Student: The target is PTS transporter subunit EIIB from Bacillota, possibly a single domain of it: MNDKELAKKIYDLVGGSENIDSAMYCATRLKVMVRDKSKVKIKEIENLPKVKGSFFNAGQYQIILGTGLVDKVYDEFAPLLKGSSSSGEPTTKKF

The starting design is a 93-residue minibinder: SLEEAYELARRIILRLLEIGEKVKKSGSLKDQMAFFMKVVQSDAIDVVLKLNPTFHRKYSKIHDAFFEAKKAGDKAGLKKSVSDLLKLKKLLQ

Predicted starting complex, target first:
Amino acid sequence: MNDKELAKKIYDLVGGSENIDSAMYCATRLKVMVRDKSKVKIKEIENLPKVKGSFFNAGQYQIILGTGLVDKVYDEFAPLLKGSSSSGEPTTKKF
Amino acid sequence: SLEEAYELARRIILRLLEIGEKVKKSGSLKDQMAFFMKVVQSDAIDVVLKLNPTFHRKYSKIHDAFFEAKKAGDKAGLKKSVSDLLKLKKLLQ
């Protein structure tokens, strides 16, 4: 599964544009602010290849991808937000 | 300031690692894994990784090894990853 396919599956499994407020990432994690936690298919996301785990922190769903992958997945994830009614996050910055 | 943010994050991670030393000494493997996850999930780790490249490089290997061991049920690998994480304390002092 390439990075584009992985990003698309994550996008769909977190509930797509209707459930995503914003996204950002850090060195190891993709961070998605979601509107409704119950719509996130957590087990299916954690079963995706290269996904190491996930957790919620203060309403933000965080997917652990590791340093070599997260920025590549984010680069494929972010355009999906622009093709939706979901507003862009305040920044695409890494900090 | 960026320096103030780093100093706060550095102190938070140091405190977590001090707790982790106690957990390694007397805690179960489950407790050691929970400690590791507290570091992984902290906001402070993001700041340290951004602003300390040596820590970032070493942490990334330890982080990935932990999750590989967890997936494989490799108890020795999990314990080693916790041990290796605690050794990074010196990079924050």

Where do they meet?

Tutor: The target offers a loop containing Cys26, Ala27 and Thr28, strand residues Arg29, Lys52, Ser54, Phe55, Asn57 and Ile64, and further loop residues Gly66, Thr67 and Phe95. The binder faces this site with helices 2, 3 and 4. All the structures and binding effects we discuss are computed, not measured.

Student: What happens when the binder's Asp46, in helix 3, changes to Glu?

Tutor: Predicted affinity increases greatly. Asp46 packs against the target's Cys26 and forms salt bridges with Arg29 and Lys31. Glu gives up Lys31 but keeps the other two, packs against Arg29, and hydrogen bonds to Thr28 and the Ala27 backbone. The extra methylene probably lets the carboxylate reach the loop's hydrogen bond donors. This variant becomes the baseline.

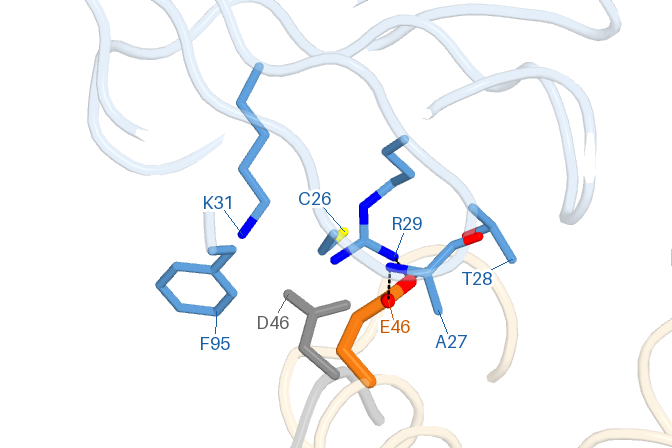
Asp46 to Glu beside the target's Cys26, Ala27, Thr28, Arg29 and Lys31, with the old side chain gray, the new one orange and target residues blue. These views use one predicted model apiece and draw its polar contacts as dashes; a bond that most other predictions lack is treated as absent in the text.

Student: And Glu46 to Asn?

Tutor: Predicted affinity decreases sharply, and the binder cannot be placed reliably on the target. Asn is shorter and neutral, so it presumably can neither reach as far into the loop nor replace the salt bridge to Arg29. Glu46 stays.

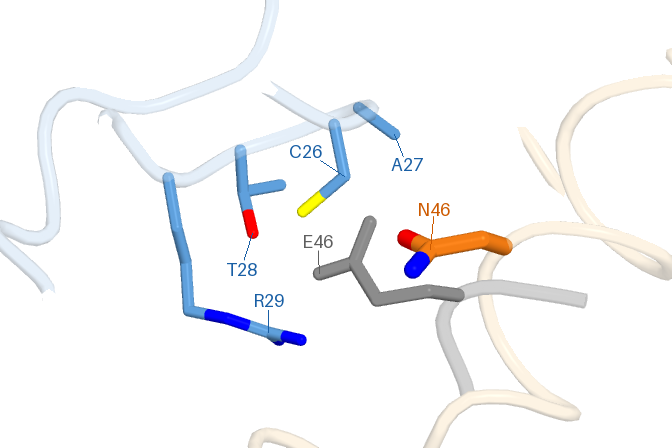
Glu46 to Asn, with the target's Cys26, Ala27, Thr28 and Arg29.

Student: What about Asp43 to Asn with Leu49 to Glu, both in helix 3?

Tutor: There is a large decrease in predicted affinity. Asp43 grazes the target's Arg29 and Asn57, and Leu49 rests on Ala27; neither replacement holds a steady contact. The binder shifts, and its Glu46 stops packing against Cys26 and Arg29. A carboxylate seems a poor partner for alanine's methyl group, though either substitution could be responsible.

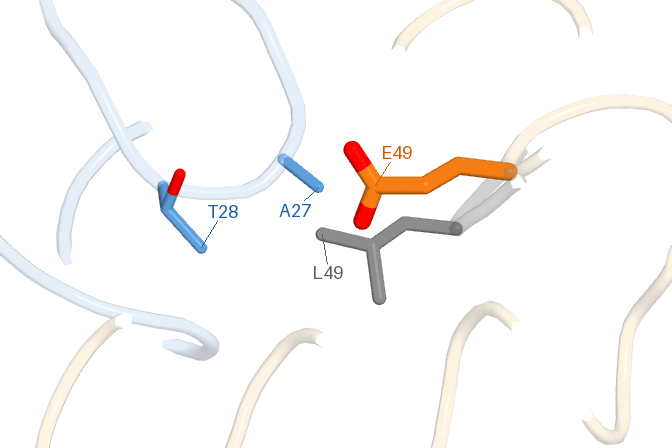
Leu49 to Glu, near the target's Ala27 and Thr28.

Student: In helix 2, how does Gln41 to His fare?

Tutor: Predicted affinity decreases steeply. Gln41 lies against the target's Phe55, whereas with His no dependable binding arrangement emerges. Perhaps a rigid ring fits here less readily than a flexible chain.

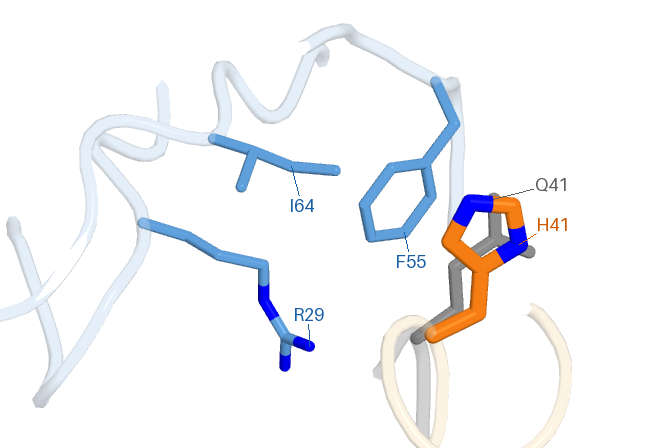
Gln41 to His, with the target's Arg29, Phe55 and Ile64.

Student: Suppose Gln41 to Glu, Asp43 to Gly and Phe67 to Leu come together.

Tutor: The combination greatly decreases predicted affinity and leaves the binder's placement uncertain. In the baseline, Phe67 in helix 4 packs against the target's Lys52, and Leu offers less flat surface for that. Gly can also destabilize a helix, and Glu puts a charge beside the target's Phe55. Their effects cannot be separated here.

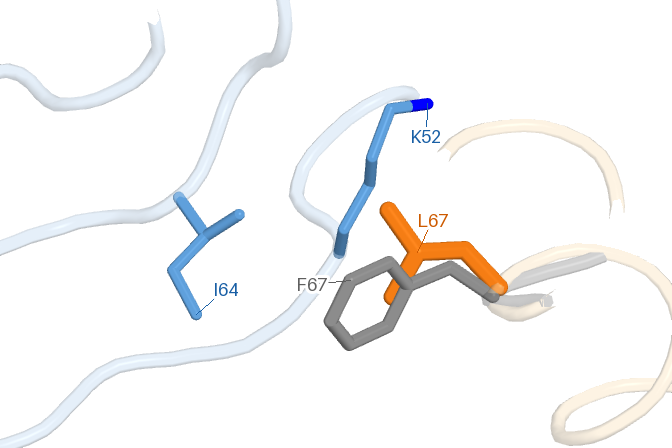
Phe67 to Leu near the target's Lys52 and Ile64, with the variant laid onto the baseline's pose.

Student: What does Gln41 to Glu do alone?

Tutor: Predicted affinity decreases, though less than with all three substitutions. Glu packs against the target's Phe55 just as Gln does, so the contacts don't explain the difference. The baseline keeps Gln41.

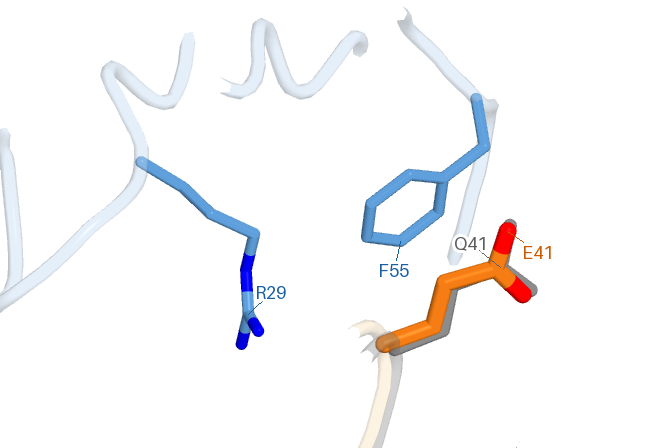
Gln41 to Glu, beside the target's Arg29 and Phe55.

Student: How about Lys22 to Asp, Gln41 to Lys and His63 to Phe?

Tutor: Together they bring a large increase in predicted affinity. Position 22, in helix 1, has no lasting target contact either way, and Lys41 keeps the packing on Phe55. In helix 4, His63 packs only against the target's Lys52, while Phe also covers Thr28, Ile64 and Gly66, although the binder's Phe67 loses touch with Ile64. A nonpolar ring plausibly suits this patch, but this variant cannot assign credit. All three carry forward into the new baseline.

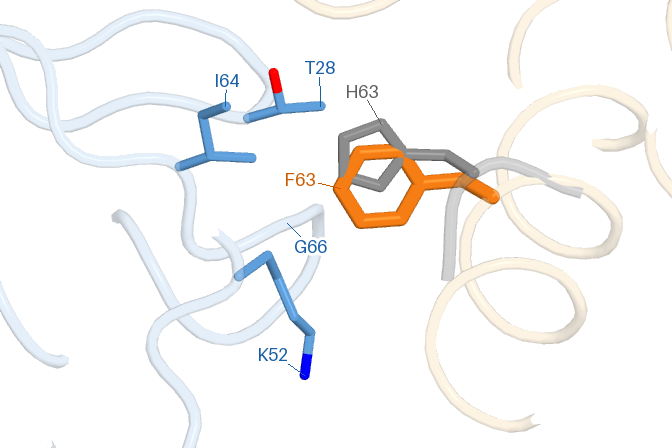
His63 to Phe, among the target's Thr28, Lys52, Ile64 and Gly66.

Student: What comes of Phe67 to His?

Tutor: Predicted affinity decreases markedly. His still meets the target's Lys52, but the binder's Glu46 loses its packing on Ala27, and Phe63 its packing on Thr28. The smaller, more polar ring may sit less well along lysine's hydrocarbon chain, subtly disturbing its neighbors.

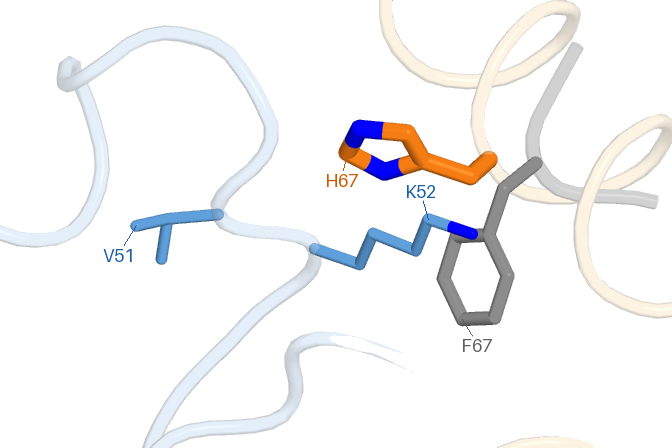
Phe67 to His, next to the target's Val51 and Lys52.

Student: And Val40 to Phe with Phe67 to Trp?

Tutor: That pair causes a steep decrease in predicted affinity, with no trustworthy model of the complex. Val40, in helix 2, packs against the target's Ile64 and hydrogen bonds through its backbone to Arg29, while Phe67 leans on Lys52. Both replacements are bulkier, so crowding at either position is plausible.

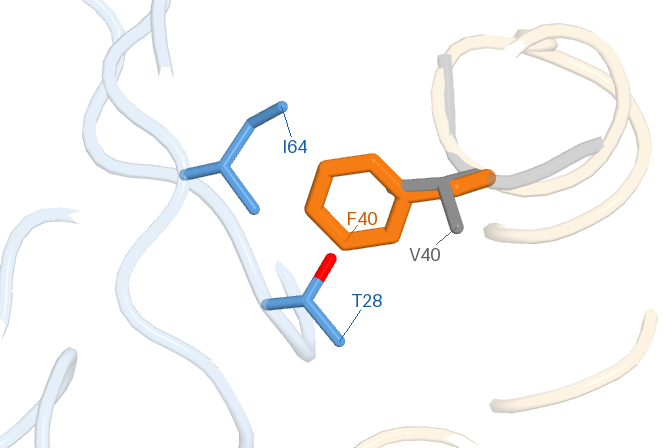
Val40 to Phe near the target's Thr28 and Ile64, with the variant laid onto the baseline's pose.

Student: What about Ile45 to Gln, Glu46 to Phe and Ser60 to Asn?

Tutor: Predicted affinity decreases substantially. In a shifted pose, Phe46 packs against the target's Cys26, Ala27 and Thr91, but the loop hydrogen bonds and this position's salt bridge to Arg29 are gone. Gln45 rests on Ala27 where Ile only brushes Arg29, and Asn60 preserves serine's hydrogen bond to Thr67. Losing the carboxylate is the likeliest cause, though it isn't isolated.

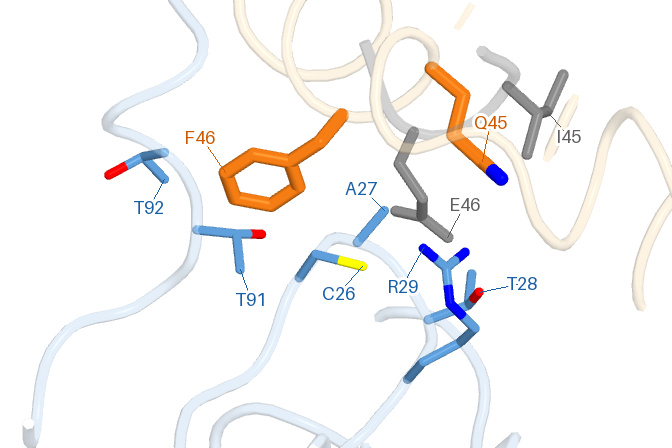
Glu46 to Phe and Ile45 to Gln, with the target's Cys26, Ala27, Thr28, Arg29 and Thr91.

Student: How does Lys41 to Leu with Leu49 to Val turn out?

Tutor: The decrease in predicted affinity is large. Leu41 retains the target's Phe55 and adds packing on Arg29, but the shorter Val49 hardly reaches Ala27. The binder moves, and Arg29 loses a hydrogen bond from the binder's Ser42 backbone and a salt bridge from Asp43. Either substitution might unsettle this network.

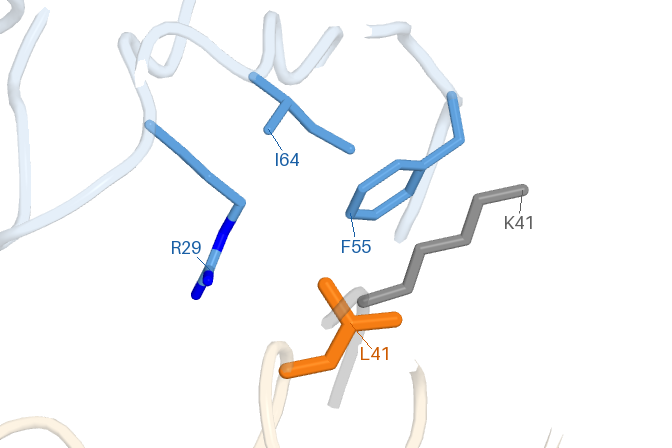
Lys41 to Leu, with the target's Arg29, Phe55 and Ile64.

Student: And Ser60 to Thr with Lys89 to Leu?

Tutor: Predicted affinity increases, and the contacts don't readily say why. In helix 4, Ser60 hydrogen bonds to the target's Thr67, which Thr60 only skims. Position 89, in helix 5, makes no steady target contact before or after. Elsewhere, the binder's Lys41 gains a backbone hydrogen bond to Arg29, while Phe63 loses Thr28. Both substitutions join the baseline.

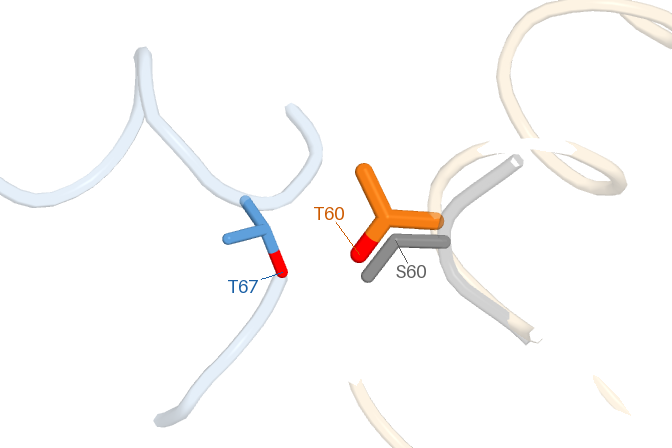
Ser60 to Thr, beside the target's Thr67.

Student: What happens with Tyr59 to Leu and Phe63 to Gly?

Tutor: Predicted affinity decreases sharply, and the binder finds no convincing position. Tyr59 has only a glancing contact with the target's Thr28, whereas Phe63 covers Lys52, Ile64 and Gly66. Gly removes that ring and may loosen helix 4, making it the stronger suspect, though Leu59 could contribute.

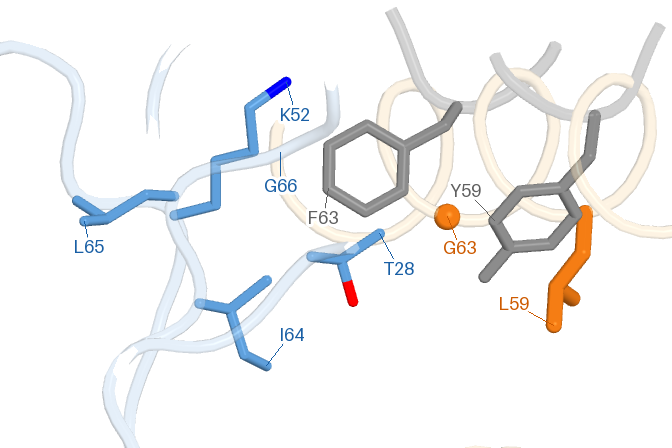
Phe63 to Gly and Tyr59 to Leu, with the target's Thr28, Lys52, Ile64 and Gly66.

Student: What if Phe63 alone goes back to His?

Tutor: A large decrease in predicted affinity follows. His keeps the target's Lys52 but gives up Ile64 and Gly66, and the binder's Phe67 picking up Ile64 evidently doesn't compensate. This isolates position 63 and suggests that Phe contributes to the earlier three-substitution gain.

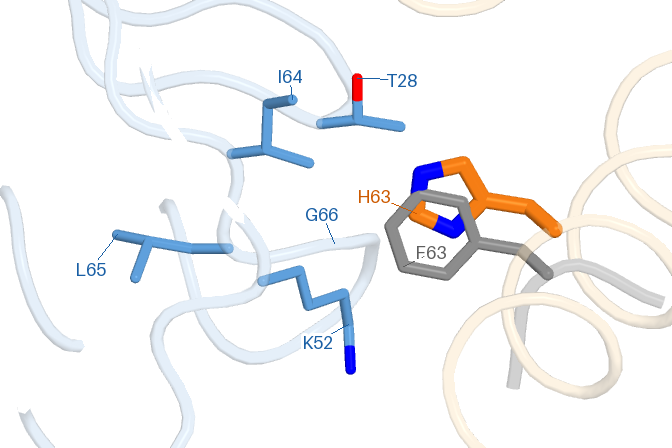
Phe63 to His, among the target's Thr28, Lys52, Ile64 and Gly66.

Student: And Ala5 to Glu, in helix 1?

Tutor: Predicted affinity is essentially unchanged. Neither side chain has a steady target contact, so the added charge probably has little to act on. The baseline retains Ala5.

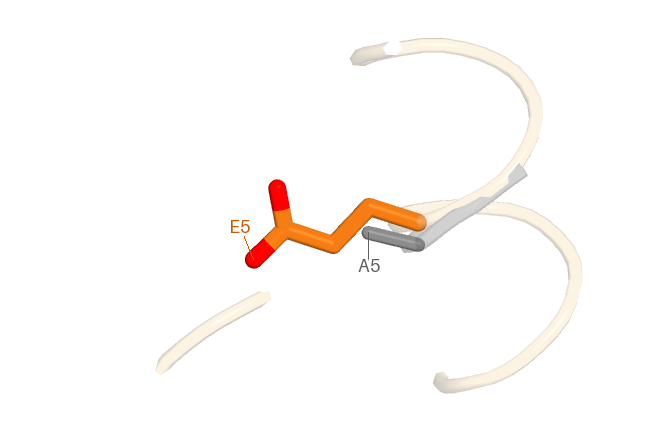
Ala5 to Glu, with no target residue close enough to be drawn.

Student: How does Phe63 to Met compare?

Tutor: It decreases predicted affinity greatly. Met touches the target's Thr28 instead of Lys52, Ile64 and Gly66, and the hydrogen bond to Thr67 passes from the binder's His56 to Thr60. Taken with the His result, this suggests the patch needs a side chain that is both nonpolar and broad.

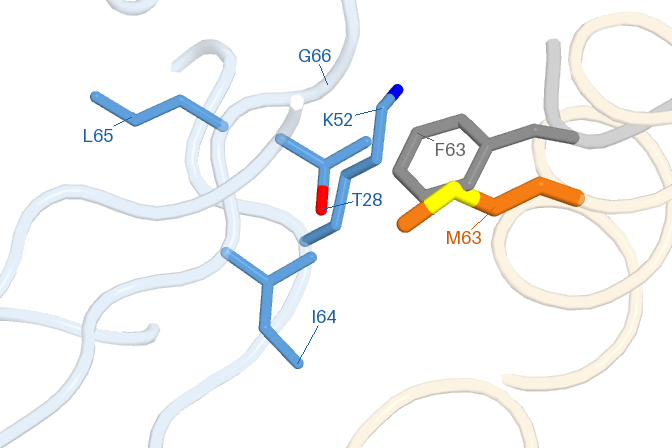
Phe63 to Met, with the target's Thr28, Lys52, Ile64 and Gly66.

Student: What about Gly20 to Ala, Met37 to Glu and Glu46 to Asp?

Tutor: Predicted affinity decreases steeply. Position 20 stays clear of the target, and Glu37 loses methionine's faint contact with Lys52 and Ile64. Asp46 forms salt bridges with the target's Arg29 and Lys31 but lacks the hydrogen bonds to Ala27 and Thr28. That mirrors the first variant, suggesting charge without reach is insufficient, although the other substitutions may add to the loss.

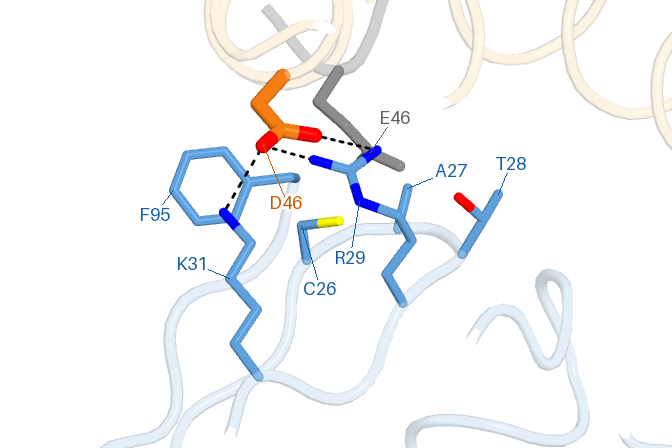
Glu46 to Asp, with the target's Cys26, Ala27, Thr28, Arg29 and Lys31.

Student: And Glu46 to Tyr with Phe67 to Trp?

Tutor: The pair yields a large decrease in predicted affinity and no reliable bound arrangement. Tyr can hydrogen bond, but it is bulky and lacks the charge that pairs Glu46 with the target's Arg29. Trp67 may also fit poorly against Lys52, though it never appears as a single substitution.

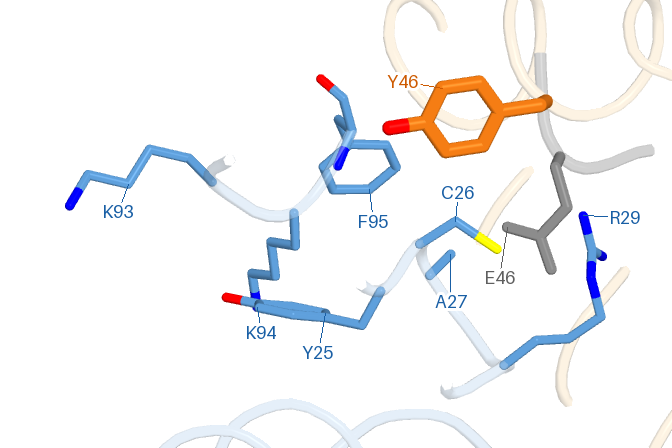
Glu46 to Tyr, near the target's Tyr25, Cys26, Ala27 and Arg29.

Student: What does Glu46 to Ala do?

Tutor: Predicted affinity decreases greatly. Ala keeps only the packing on the target's Cys26, forfeiting the salt bridge and the loop hydrogen bonds. Since Ala is small and suits helices, the missing interactions are a likelier explanation than crowding.

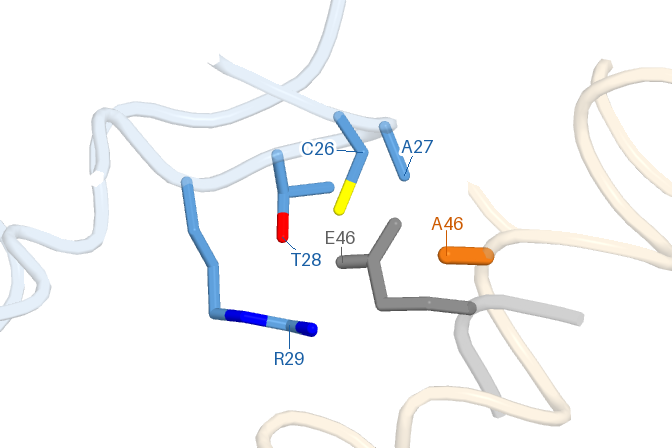
Glu46 to Ala, beside the target's Cys26, Ala27, Thr28 and Arg29.

Student: Which design comes out best overall?

Tutor: The baseline carrying Lys22 to Asp, Gln41 to Lys, Asp46 to Glu, Ser60 to Thr, His63 to Phe and Lys89 to Leu. Its interface is modelled with confidence, and its predicted affinity is far above the starting design's: SLEEAYELARRIILRLLEIGEDVKKSGSLKDQMAFFMKVVKSDAIEVVLKLNPTFHRKYTKIFDAFFEAKKAGDKAGLKKSVSDLLKLLKLLQ

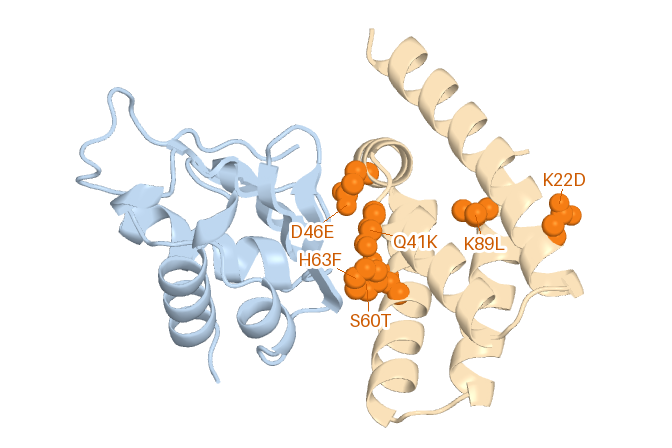
The whole final complex, with the target pale blue, the binder pale orange and side chains that differ from the start as orange spheres.

Student: So what does this target want from a binder?

Tutor: The predictions favor two anchors. One is Glu at binder position 46, long enough to hydrogen bond to the target's Ala27 and Thr28 while pairing with Arg29. The backbone of binder residues 40 to 42 and the charge of Asp43 also hold that arginine. The other anchor is Phe63, a broad nonpolar ring over the target's Lys52, Ile64 and Gly66.

Around these, the predictions favor Phe67 against the target's Lys52, Val40 against Ile64, Lys41 along Phe55 and Leu49 on Ala27, with His56 hydrogen bonding to Thr67. The evidence for Val40, Lys41 and Leu49 comes from combined substitutions, and His56 is never varied.

They argue against shorter or uncharged side chains at binder position 46, His or Met at 63, His at 67, and His or Glu at 41. More tentatively, they disfavor extra bulk at 40 and 67, and a charged or shortened side chain at 49.